Side-chain swaps in a minibinder directed at a SiaC family regulatory phosphoprotein domain

Target, from a Bacteroidota bacterium SiaC family protein: MNVLKIDSTDDSPSIYLDAENLVFKIHGVSIPENANATFLPVIEWIDNYCNDIDTLKCEFFFQYLSSSTHTVLFHLLQKLEDLYKKGKNYSILWCYEKPDEDMLKTGINFSGILDIPFEFEPKD

Starting binder, 67 residues: MEILDEFREYLPEADEESAKKYVLFLLALGREEAGGSEEEFREYRRIIVEILEENGFDIDNFSFIYQ

Computed backbone of the complex, before any changes:
Amino acid sequence: MNVLKIDSTDDSPSIYLDAENLVFKIHGVSIPENANATFLPVIEWIDNYCNDIDTLKCEFFFQYLSSSTHTVLFHLLQKLEDLYKKGKNYSILWCYEKPDEDMLKTGINFSGILDIPFEFEPKD
Amino acid sequence: MEILDEFREYLPEADEESAKKYVLFLLALGREEAGGSEEEFREYRRIIVEILEENGFDIDNFSFIYQ
């Protein structure tokens, strides 16, 4: 199925990925006991569908990220970067709450390391 | 250091470009987690170099670790 929709919990983000409508949104708090397990469905979705998707704006909006989520997210972003380097029109939309300077810094750090283009969007 | 354990698991399948990006990520994260301790950060960097060498990477291509 080309749609992945997972509701948020107190410890994990909402995930809404739709290959036909070109939707990629991961929003919320990520402090799961097992970050790899939490994001595995996203990794599998990318592996199964993104080779056939030529344009995608990947939206991330986190209020909190655990240390283990930082690592999993870095790997996820590298997979998207690989697709970008193959010539796909892929980009990252890094949303953050306006007063959340740490989350903005996190996005800026990723952007400085990775070649995939980042856009930054403060939220009120 | 669970972050470095994940690095060890990643490197066997990484090319040099990907490894460089991962090291940059680890340096940024490790600087924050060391809490300003130069001794802890120096040991952290030493372990990163050790892991790279164990996986056959040419450390001369990672000189930015010591800058």

The target site was almost entirely helical. It comprised Asn36, a stretch bearing Ser67, His70, Thr71, Phe74, His75, Gln78, Glu81 and Lys85, another bearing Lys105, Thr106, Asn109, Phe110 and Ile113, and the loop residue Asp115. Nothing was measured in the laboratory; every structure and effect was a computed prediction. Each mutant was made from, and compared with, the best design up to that point, called the template. All swaps were in the binder.

The first mutant carried A28F in helix 2. Ala28 had no assignable contacts, because the starting binder could not be placed reliably on the target. After this swap, the binder was predicted to gain affinity, and it became the template. Phe28 lay against target Lys105, Thr106 and Asn109. Its broad ring probably covered the nonpolar portions of these side chains, providing an anchor that a methyl group could not.

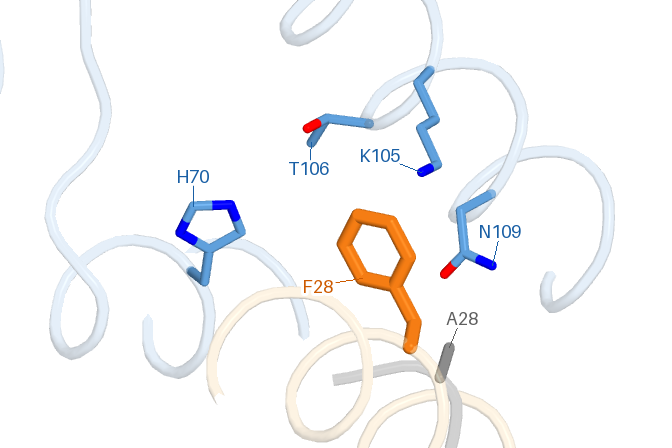
A28F beside target His70, Lys105, Thr106 and Asn109, with the old side chain in gray, the new one in orange and target residues in blue. Dashes in these pictures mark polar contacts in a single prediction; a bond that most other predictions lack is treated as absent in the text.

E6H, E17W and F28T were made together. Glu6 in helix 1 had grazed target Thr71, Glu17 in helix 2 had formed a salt bridge with target Lys85 while lying near the like-charged Asp115, and Phe28 had held the contacts just described. Benchmarked against the template, this mutant ranked far lower for predicted binding. It had no dependable placement. Losing the ring or the salt bridge could each have contributed.

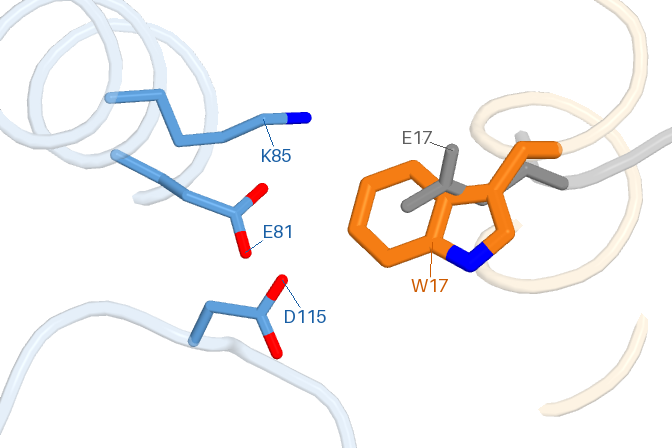
E17W with target Glu81, Lys85 and Asp115.

E6T, F28R and E32Q replaced the glutamate near target Thr71, the ring on the Lys105 patch, and a helix 2 glutamate that paired with target Lys105. The combination appeared detrimental to modelled binding, and the binder's position was again unresolved. Removing an acid and adding arginine beside a target lysine may have been electrostatically unfavorable, on top of losing the ring.

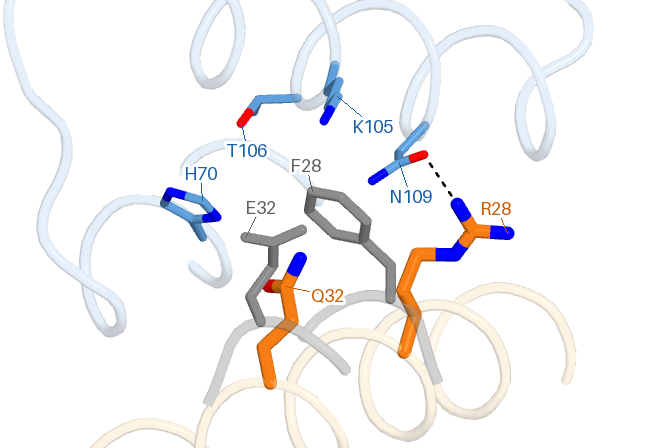
F28R and E32Q with target His70, Lys105, Thr106 and Asn109.

Another mutant combined F25L, F28Q and I48L. Phe25 in helix 2 had rested on target His70, Thr71, Phe74 and Phe110, Phe28 on the Lys105 patch, and Ile48 in helix 3 on no target residue consistently. The binder was predicted to lose affinity relative to the template. No reliable complex emerged, and the three effects could not be separated.

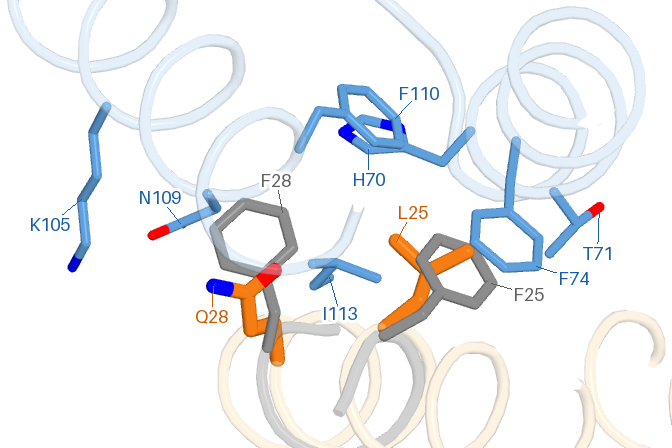
F25L and F28Q with target His70, Thr71, Phe74, Lys105, Asn109, Phe110 and Ile113.

F25L was then made alone, replacing the ring that met target His70, Thr71, Phe74 and Phe110. This mutant ranked higher for predicted binding and became the template. Leu25 touched target Thr71, Phe74 and Phe110, and binder Lys21 gained packing against Phe74. The smaller hydrophobic side chain may have let helix 2 seat better. In hindsight, F28Q was the likelier cause of the preceding loss.

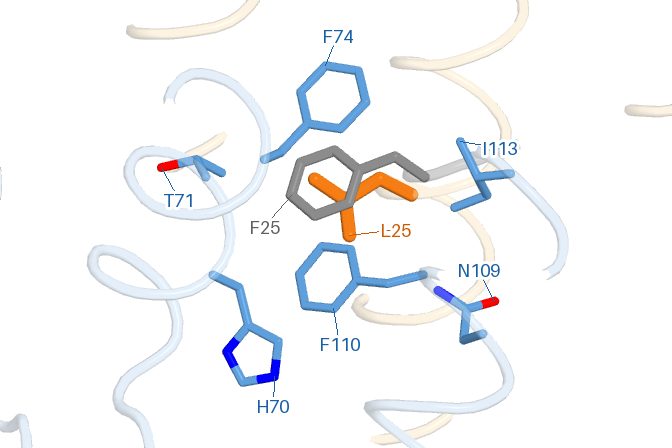
F25L with target His70, Thr71, Phe74, Asn109, Phe110 and Ile113.

F28I exchanged the ring on target Lys105, Thr106 and Asn109 for a branched aliphatic group. The swap appeared detrimental to predicted binding. Ile28 met target Asn109 and Ile113 instead, binder Leu25 traded target Phe110 for Ile113, and the salt bridge from binder Glu32 to target Lys105 disappeared. Hydrophobicity alone seemed insufficient here; the reach and flat face of phenylalanine probably mattered.

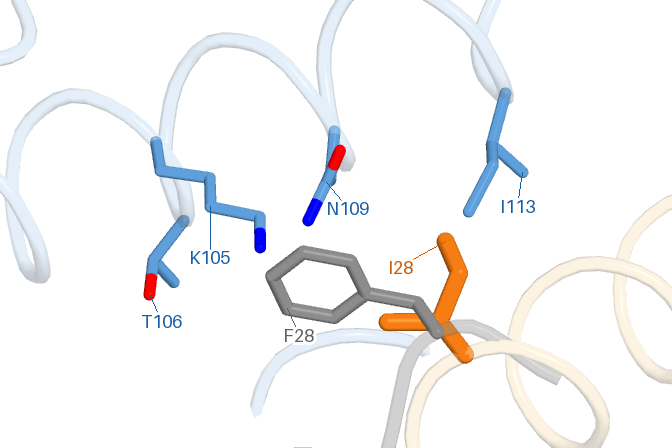
F28I with target Lys105, Thr106, Asn109 and Ile113.

L24Y and G30I both fell in helix 2, where Leu24 had touched target Ile113 and Gly30 had no regular partner. After these swaps, the binder was expected to lose affinity. Tyr24 still touched Ile113 and Ile30 stayed clear of the target, so the contacts did not explain the decline.

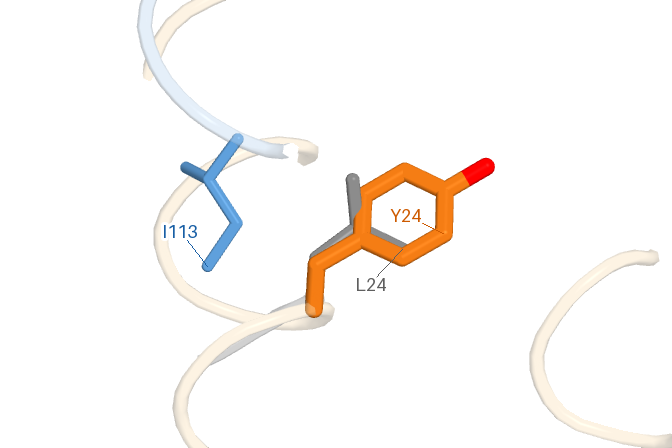
L24Y with target Ile113.

M1S, L24K and E32K altered the N-terminal residue, which lay off the interface, the leucine on target Ile113, and the glutamate paired with target Lys105. Against the template, the mutant ranked higher for computed binding, and all three swaps were kept. Lys24 retained the Ile113 contact, presumably through its methylene groups, while Lys32 only brushed target His70 and Thr106. The Lys105 salt bridge was evidently dispensable, but the source of the gain was unclear.

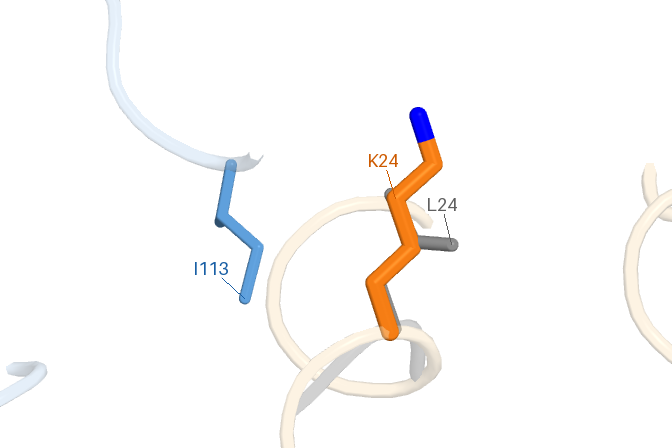
L24K with target Ile113.

P12K and S18N replaced a helix 1 proline without target contacts and a helix 2 serine that skimmed target Gln78. The pair appeared beneficial to predicted binding and entered the template. Asn18 hydrogen-bonded to Gln78, as now did binder Tyr10, while Lys12 made no lasting contact. The longer amide plausibly reached Gln78 better than serine, although removing a helical proline may also have helped.

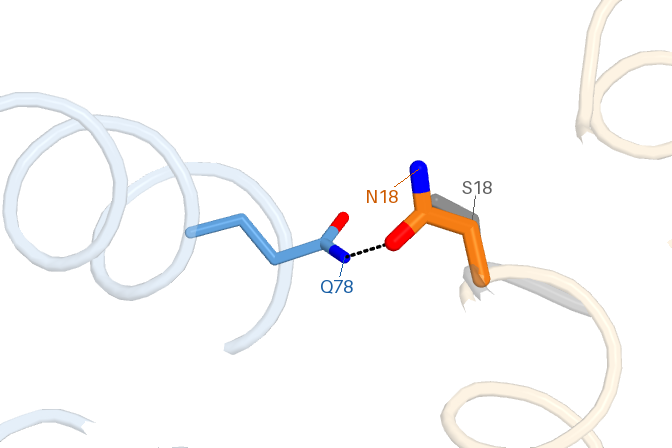
S18N with target Gln78.

E2R, E40L and I59V lay in helices 1, 3 and 4, respectively, at positions with no stable target contact. The binder was predicted to show about the same affinity as the template, which was retained. None of the new side chains engaged the target either.

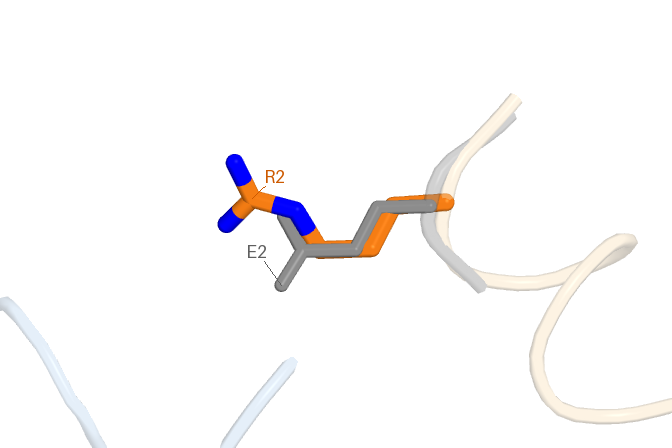
E2R, with no target residue near enough to be drawn.

Y22R and K32A removed a helix 2 ring that lay on target Phe74 and His75 and the lysine that brushed target His70 and Thr106. This mutant ranked far lower for predicted binding. Arg22 hydrogen-bonded to target Gln78, and Ala32 had no partner. Binder Tyr10 lost both its packing on target His75 and its bond to Gln78, and binder Glu6 lost a hydrogen bond to target Thr71. Tyr22 had probably supported an aromatic cluster that also held helix 1 in place, though its swap was not tested alone.

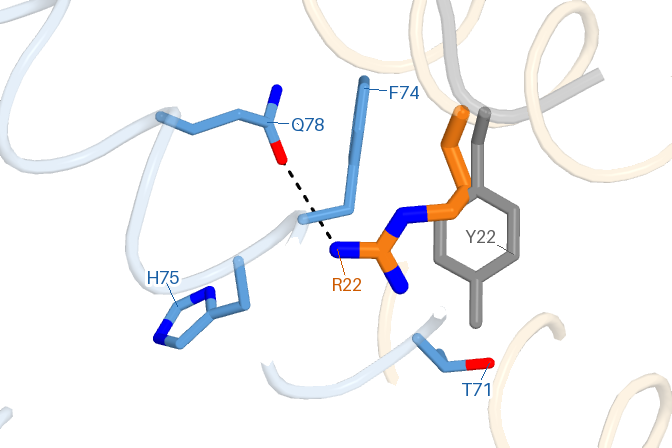
Y22R with target Thr71, Phe74, His75 and Gln78.

E17P and F28K replaced the glutamate bridging to target Lys85 and the ring on target Lys105, Thr106 and Asn109. Together they appeared severely detrimental to modelled binding, and the binder could no longer be docked with confidence. Proline may have disturbed helix 2 as well as removing the charge pair, while lysine put a positive charge, rather than a ring, near Lys105.

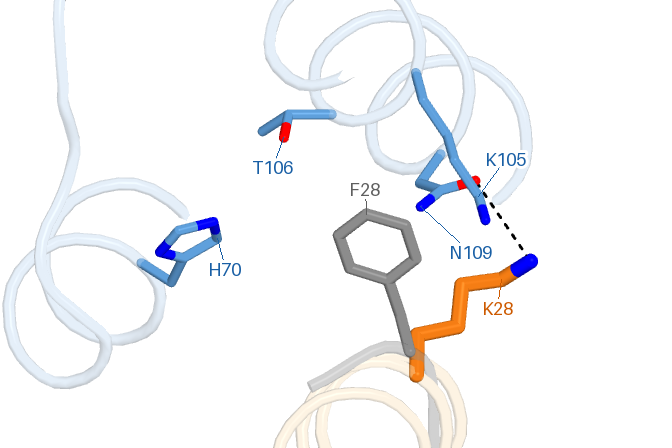
F28K with target His70, Lys105, Thr106 and Asn109.

K21F changed a helix 2 lysine that lay across target Phe74 and Ile113 and formed salt bridges with target Glu81 and Asp115, despite the nearby positive Lys85. After this single swap, the binder was predicted to suffer a large loss of affinity. Its placement became uncertain. Lysine apparently suited both parts of this site, offering a hydrocarbon stem to the nonpolar residues and a charged tip to the acids, which phenylalanine could not satisfy.

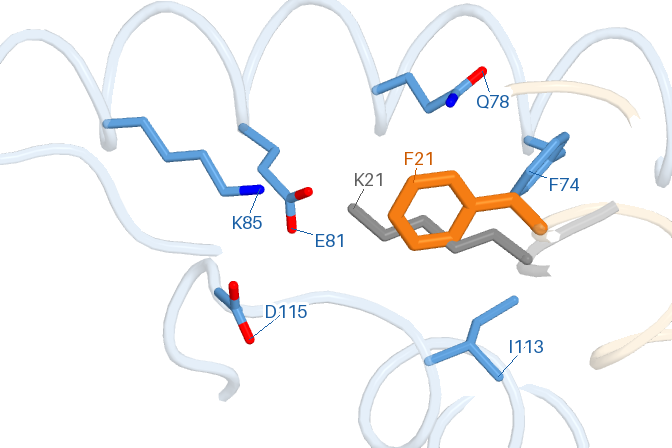
K21F with target Phe74, Gln78, Glu81, Lys85, Ile113 and Asp115.

E13N, A34Y and I47T, in helices 1, 2 and 3, replaced residues that had no persistent contact with the target. The mutant ranked about equally with the template for predicted binding and was not carried forward. The replacements likewise stayed off the interface.

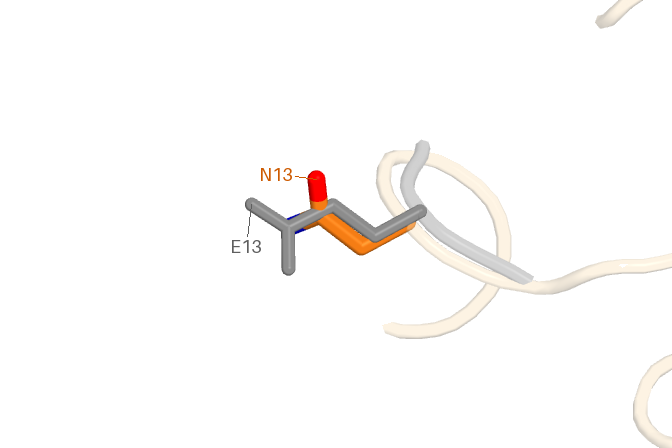
E13N, with no target residue within drawing range.

I3R, L4F and E13N all lay in helix 1. Ile3 had rested against target Ser67, whereas Leu4 and Glu13 had no steady partners. The set appeared beneficial to computed binding and was adopted. Arg3 hydrogen-bonded to Ser67, the other two made no contact, and the bond from binder Glu6 to target Thr71 was lost. A polar partner may have suited the serine hydroxyl better, but an indirect contribution from Phe4 or Asn13 was not excluded.

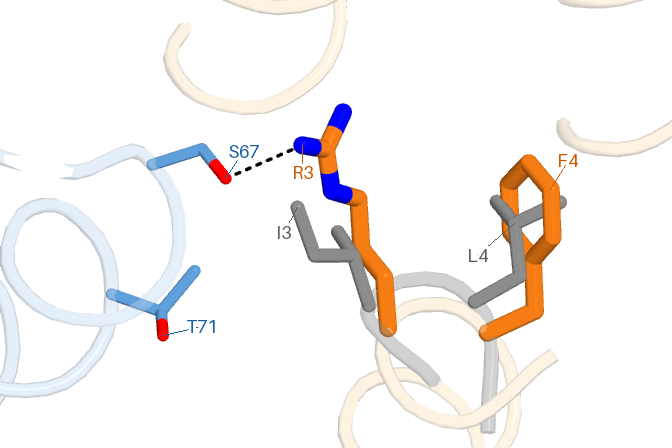
I3R and L4F with target Ser67 and Thr71.

N18G removed the amide that hydrogen-bonded to target Gln78. The binder was predicted to lose affinity relative to the template. Gly18 had no consistent target contact. This supported a role for the hydrogen bond, although glycine also tends to destabilize helices.

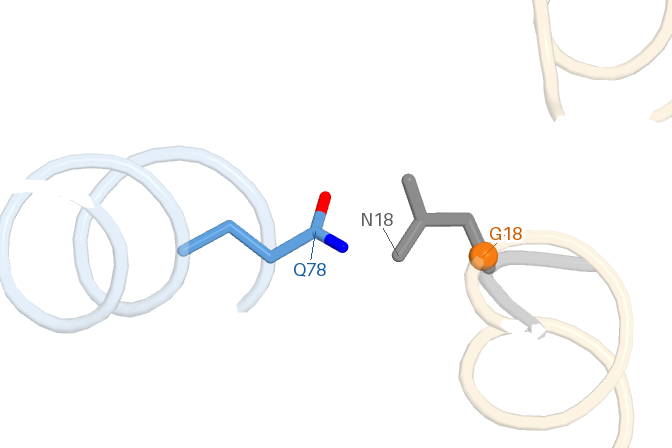
N18G with target Gln78.

R3I, K20I and I47T replaced the arginine bonded to target Ser67 and two residues outside the interface, in helices 2 and 3. This mutant ranked lower for predicted binding. None of the new residues held a target contact, though binder Glu6 regained its bond to target Thr71. The result was consistent with the Ser67 bond being the more useful one, but K20I and I47T confounded the comparison.

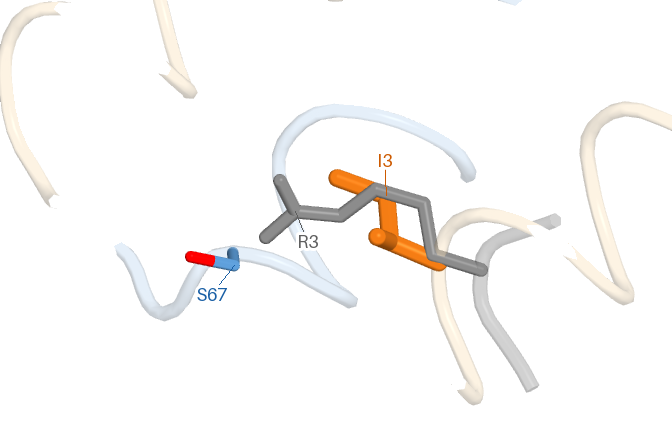
R3I with target Ser67.

E2R was made alone, at a helix 1 glutamate with no regular target partner. It appeared inconsequential for predicted binding and was not kept. Arg2 also stayed clear of the target, which probably explained why reversing the charge mattered little.

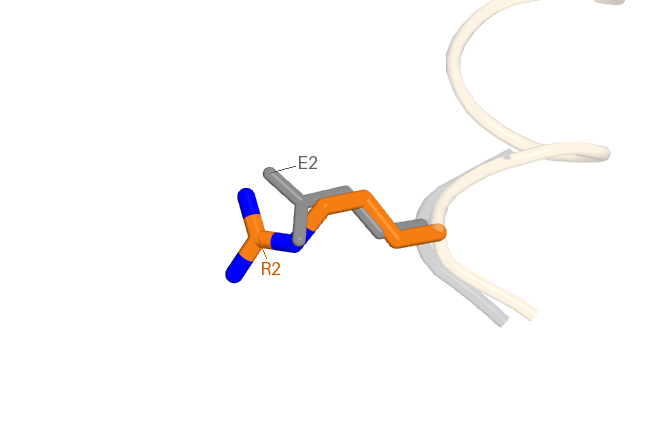
E2R, shown without target residues because none lay close enough.

The best design overall carried M1S, I3R, L4F, P12K, E13N, S18N, L24K, F25L, A28F and E32K. It ranked far above the starting binder for predicted binding, and its interface was modelled with confidence.

Final binder: SERFDEFREYLKNADEENAKKYVKLLLFLGRKEAGGSEEEFREYRRIIVEILEENGFDIDNFSFIYQ

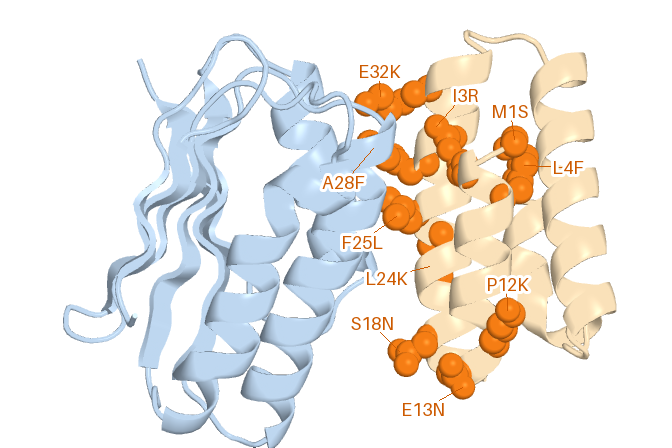
The whole final complex, with the target in pale blue, the binder in pale orange and side chains that differ from the start as orange spheres.

The predictions favored an interface carried mainly by binder helix 2. Single swaps gave the firmest support to phenylalanine at 28 against target Lys105, Thr106 and Asn109; leucine at 25, finally against target His70, Phe74 and Phe110; lysine at 21 reaching over target Phe74 and Ile113 to Glu81 and Asp115; and asparagine at 18 bonding to target Gln78. Combined swaps suggested keeping tyrosine at 22 on target Phe74 and His75, glutamate at 17 opposite target Lys85, and arginine at 3 beside target Ser67. Three further binder residues completed the interface: Tyr10 met target Phe74, His75 and Gln78, Lys24 met Ile113, and Leu29 met Ser67 and His70. The predictions argued against nonaromatic residues at 28, phenylalanine at 21 or 25, and glycine at 18, and less directly against arginine at 22 and tryptophan or proline at 17. Mutants that changed only positions away from the interface made little predicted difference.